# A helical minibinder against a phage helix-turn-helix protein

The target is a helix-turn-helix DNA binding domain protein from unclassified Caudoviricetes, possibly a single domain of it: MRAHTQTRRELNAAQRQVRVGVLAASGLTVGAIARELEVPAETVLDDLEAMEMIPPRPSGRPTAACGTPSAYYRHRRNGDEACQPCKAAVSQHQTEMRQRRAQRAEGIAS

The starting binder has 70 residues: SSKIAKKLKKKLKKVTKEYEKLVKKGSPKSEAKIERLARIIRFLKWGIKNIRNFDPEALEELARAIRALG

In silico complex, binder last:
């Protein structure tokens, strides 16, 4: 009896990083890229960091400082509940993104 | 190879020029495009830095990416 085994097309790291970079440059989120390429979101984040395609994190602690969207996603990756400054940062960022989408949708509908 | 590297450098020059034009303009309506162009610039710089280490399959992906971006 065969254990459940992932059978996937294996991309080398350079091929994967090219695909990740193209999708990120096109505006896809980390989660959307991970779904499209069928790789873990952590892998996508690592690729984007290696490619310097995400902004540098604020310095101040050995890990990303709380109060940033990056630190929010770090909490979630670790299985931890995000702290209030991180929740506020993500909420503010998402509000800005919703406003941009609404502006585009409003332009299309009119 | 050197053909793809030349294409990368040419594309980087074009995208950087457009990026700088929009930044100087300063319009809030350009913010999303400025962010997109910044991501494209970072990708192209990464490609130029690493192209000599790419195998043929990665080079094909890169050539396709150059045509798709921008």

The site is a largely nonpolar helical stretch of the target from A14 to S26, together with nearby N12, M51, E52 and M53. From its second helix, the binder lays F43 across target V18, G21, V22, M51 and M53, and W46 against Q17, V18 and M51. Its third helix and the flanking loops cover A14, Q15 and V22, with binder E61 forming a salt bridge to target R19.

Every structure and effect on binding here is a prediction, presumably reasonable but never measured. Each mutant is made from the working design, the best so far, and compared with it.

1. The swap F43M, in helix 2, ranks worse. Methionine still meets target V18, G21, V22 and M53, but it loses M51 and the binder settles in a different position. A slim, flexible chain probably covers this patch less well than a flat ring. F43 stays.

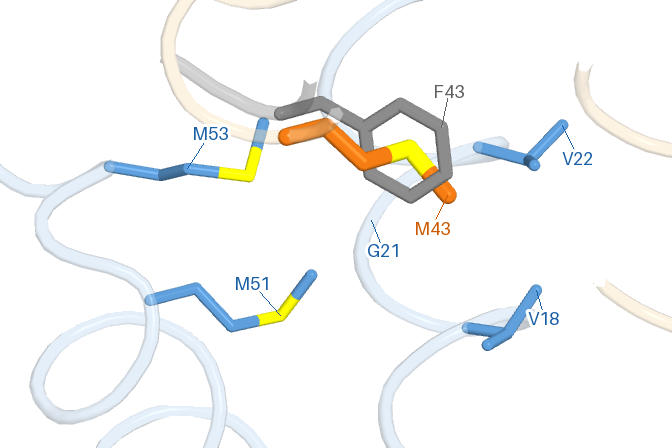
F43M near target V18, G21, V22, M51 and M53, with the old side chain gray, the new one orange and target residues blue. Dashes in these pictures mark polar contacts in a single prediction; the text goes by what most predictions agree on, which may be fewer bonds.

2. Together, F43Y and E61D are expected to enhance affinity. Tyrosine keeps all of the phenylalanine's contacts and adds a hydrogen bond to the backbone of target V18. In helix 3, the shorter aspartate preserves the salt bridge to target R19 and gains a hydrogen bond to Q15. Either new bond could account for the improvement, and both swaps enter the working design.

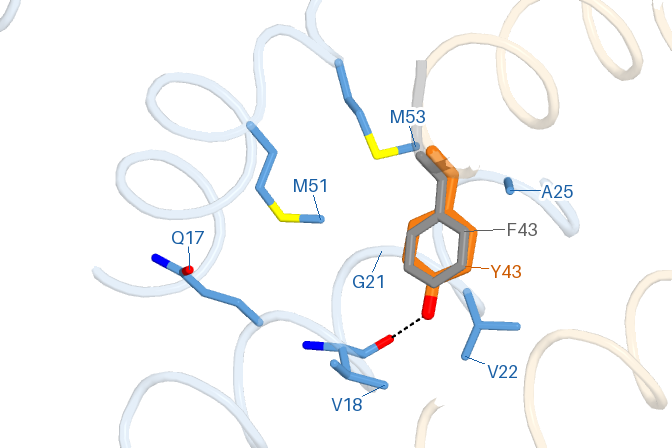
F43Y among target V18, G21, V22, M51 and M53.

3. With E57N, in helix 3, the ranking is about the same. The glutamate only grazes target Q15, while asparagine rests against it more fully. Neither that contact nor the lost charge seems to matter much, and E57 is retained.

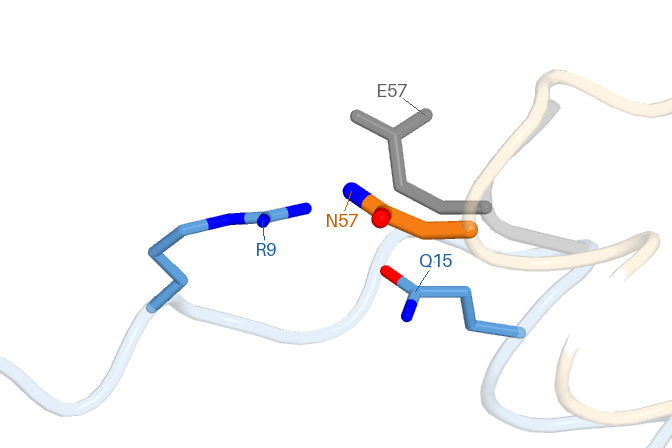
E57N beside target R9 and Q15.

4. F54P, in the loop between helices 2 and 3, is far inferior by the score. The phenylalanine leans on target V18, whereas proline makes no lasting contact. Binder R39 also loses its packing against target A25, and D61 against V18 and R19. Removing the ring and constraining the loop backbone may unsettle the whole interface, so F54 remains.

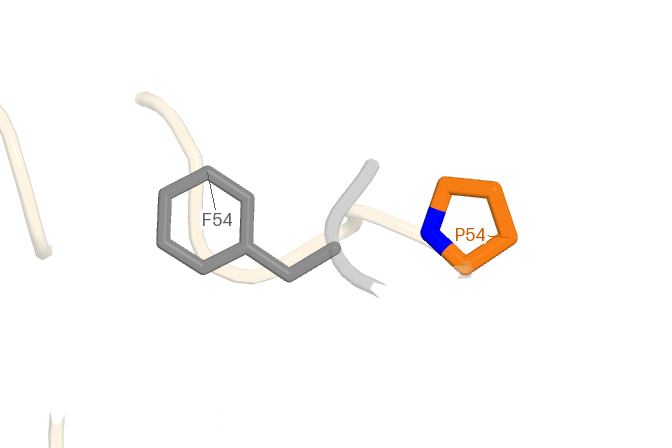
F54P, with the old binder overlaid on the new pose.

5. R39M, in helix 2, ranks better. The arginine donates a hydrogen bond to the backbone of target A24 and touches A25; methionine gives these up to lie against A24 and M53. A nonpolar chain plausibly suits this surface better than a charge that is costly to strip of water. M39 joins the working design.

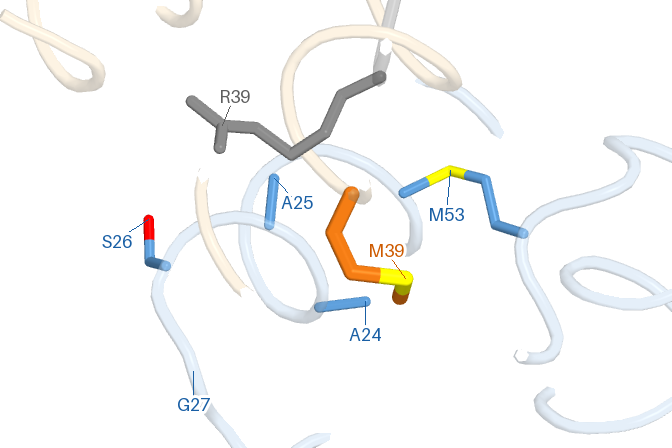
R39M near target A24, A25 and M53.

6. A turn earlier in the same helix, R36M is expected to leave affinity essentially unchanged. Arginine brushes target A25 and S26, and methionine brushes only A25. This position probably lies too far out for a nonpolar chain to bury much surface. R36 is kept.

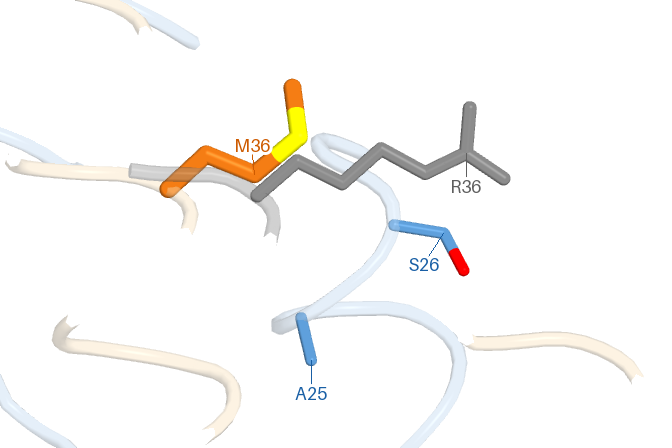
R36M beside target A25 and S26.

7. L62F, in helix 3, is about level by the score. The ring turns a marginal contact with target V18 into a real one, while binder M39 gains A25 and E57 forms a hydrogen bond to Q15. However, binder D61 loses its own bond to Q15 and its packing against V18 and R19. Gains and losses appear to cancel, and L62 stays.

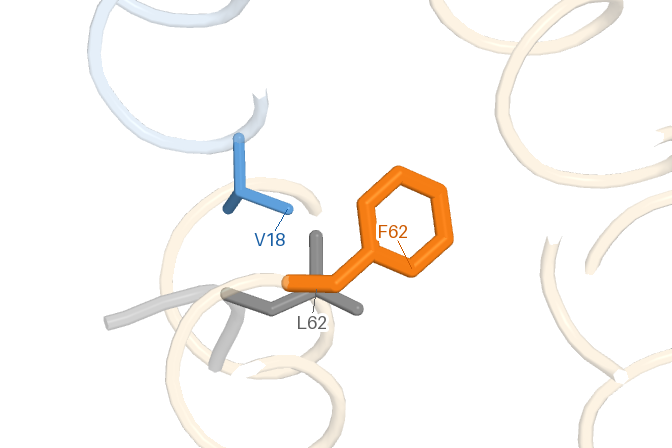
L62F next to target V18.

8. The pair Y43F and D61E is predicted to reduce affinity. Restoring these starting residues preserves the nonpolar contacts and the salt bridge, but removes the hydrogen bonds to target Q15 and the V18 backbone. This supports the value of Y43 and D61 together, without showing which contributes more. Both remain.

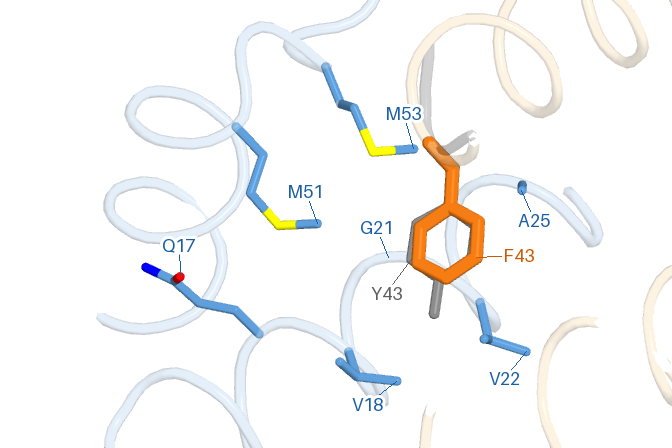
Y43F among target V18, G21, V22, M51 and M53.

9. Combining Y43L with L62V ranks far worse. Leucine reaches target G21, V22 and M53, but loses M51 and V18, including the backbone hydrogen bond. Valine at 62 does meet V18, and binder M39 picks up A25, while L69 comes away from V22. The lost ring is a likely cause, although the swaps are not separated. Neither is kept.

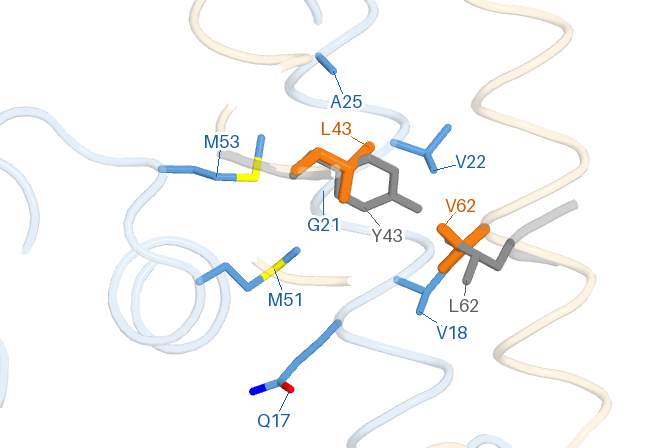
Y43L and L62V, with target V18, G21, V22, M51 and M53.

10. F54Y is expected to reduce affinity sharply. Both rings sit against target A14 and V18, so the contacts offer no explanation. One possibility is that the added hydroxyl finds neither room nor a partner at this loop position. The working design keeps F54.

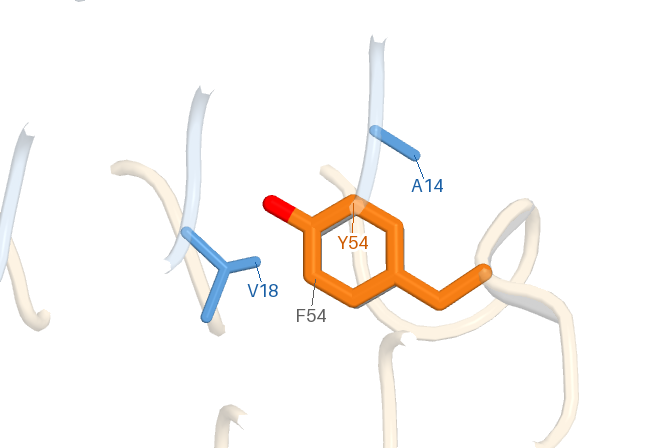
F54Y near target A14 and V18, with the old binder overlaid on the new pose.

11. At the binder's C-terminus, G70P is superior by the score. Neither residue makes a persistent contact with the target, so any benefit is presumably indirect. Proline might restrain the chain next to binder L69, which covers target V22 and A25. P70 is carried forward.

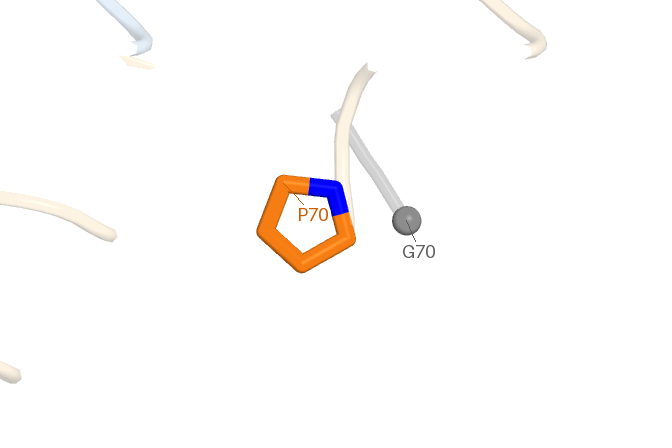
G70P, with no target residue near enough to be drawn.

12. R42M, in helix 2, ranks worse. Both side chains lie against target M53, but the binder moves on the target and its D61 loses the hydrogen bond to Q15. Arginine may help set the orientation, perhaps through attraction to nearby target E52. R42 stays.

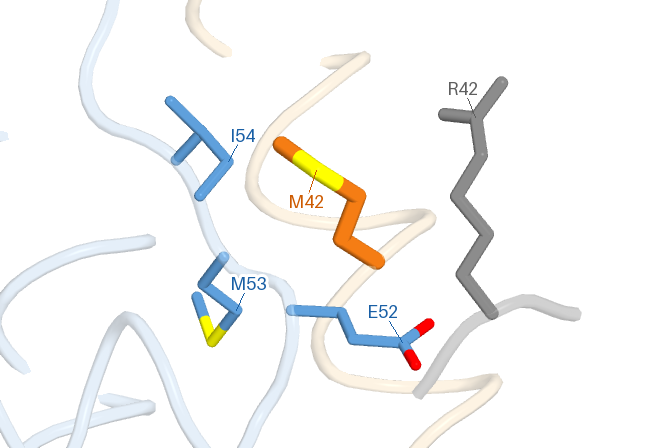
R42M near target E52, M53 and I54.

13. A65L, in helix 3, is inferior by the score. Leucine keeps the alanine's contact with target V22 and extends to R19, but binder D61 loses its bond to Q15 and its contact with V18. The extra bulk probably props the helix away from the target, and A65 is retained.

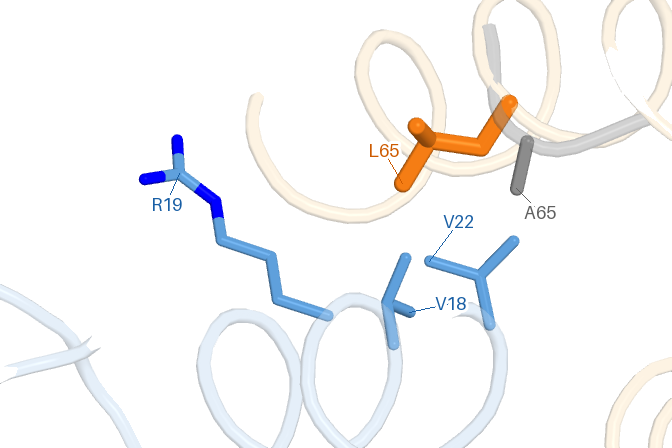
A65L beside target V18, R19 and V22.

14. The double mutant I40F and Y43M, both in helix 2, is far inferior by the score. Phenylalanine at 40 meets target A25, as isoleucine does. Methionine at 43 again misses M51, and it cannot make the tyrosine's hydrogen bond. Binder R36 gains A25, but L69 loses it and F54 leaves V18. The first mutant casts suspicion on M43, though F40 may share the blame. Both swaps are dropped.

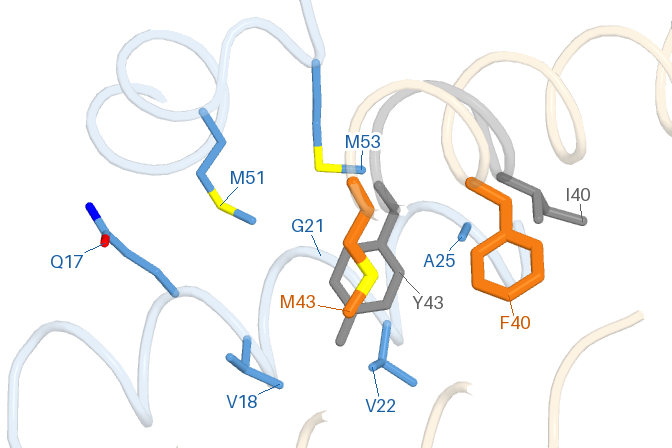
Y43M and I40F, with target V18, V22, A25, M51 and M53.

15. Y43W with D61R is predicted to reduce affinity greatly. Tryptophan retains a hydrogen bond to the backbone of target V18, but its packing shrinks to G21 and M53. Arginine at 61 replaces the salt bridge with a positive charge next to target R19, a likely repulsion, and loses Q15 and V18. Binder D55 gains a bond to Q15, while F54 loses V18 and L69 loses A25. The working design is unchanged.

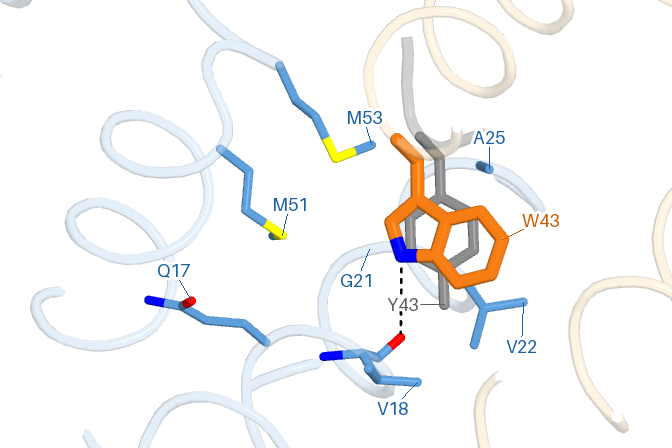
Y43W near target V18, G21, V22, M51 and M53.

16. Y43W alone ranks worse. The backbone hydrogen bond survives, yet the ring no longer nestles against target V18 or M51, and binder L69 loses A25. The larger indole seems to fit poorly even with its bond made. Because the drop is smaller than in the previous mutant, D61R probably does harm of its own there. Y43 stays.

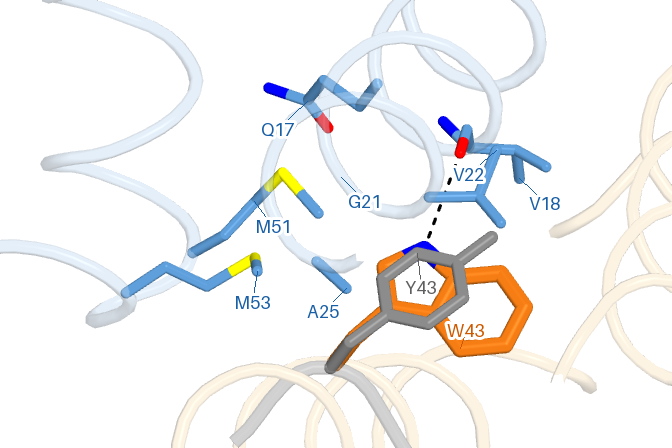
Y43W among target V18, G21, V22, M51 and M53.

The best design carries R39M, F43Y, E61D and G70P. It ranks far better than the start, and its interface is predicted with confidence.

Its sequence is: SSKIAKKLKKKLKKVTKEYEKLVKKGSPKSEAKIERLAMIIRYLKWGIKNIRNFDPEALEDLARAIRALP

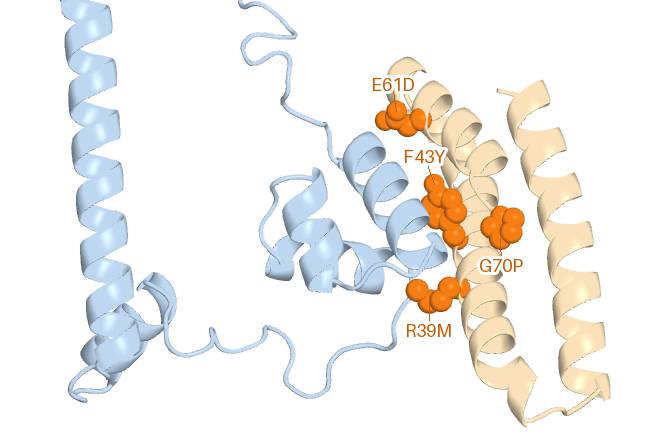
The final complex, with the target pale blue, the binder pale orange and side chains that differ from the start as orange spheres.

For this target, the predictions favor close nonpolar coverage around V18 and V22, supported by well-placed polar groups. Binder position 43 is central and does best with tyrosine, which reaches target M51 and M53 while hydrogen bonding to the V18 backbone. Methionine, leucine and tryptophan all lose M51. Binder position 54 favors phenylalanine against A14 and V18, with both proline and tyrosine ranking far worse.

At binder position 61, the preferred residue is an acid facing target R19, with aspartate also reaching Q15, though its advantage is seen only alongside Y43. The predictions also favor methionine at 39, arginine at 42, a small residue at 65 and, for reasons the contacts leave open, proline at 70. Binder W46, D55, A58 and L69 contribute contacts but are never varied, while the single swaps at 36, 57 and 62 make little difference. The main things to avoid are a positive charge facing R19, extra bulk at 65, and replacing the rings at 43 and 54 with side chains of a different size or shape.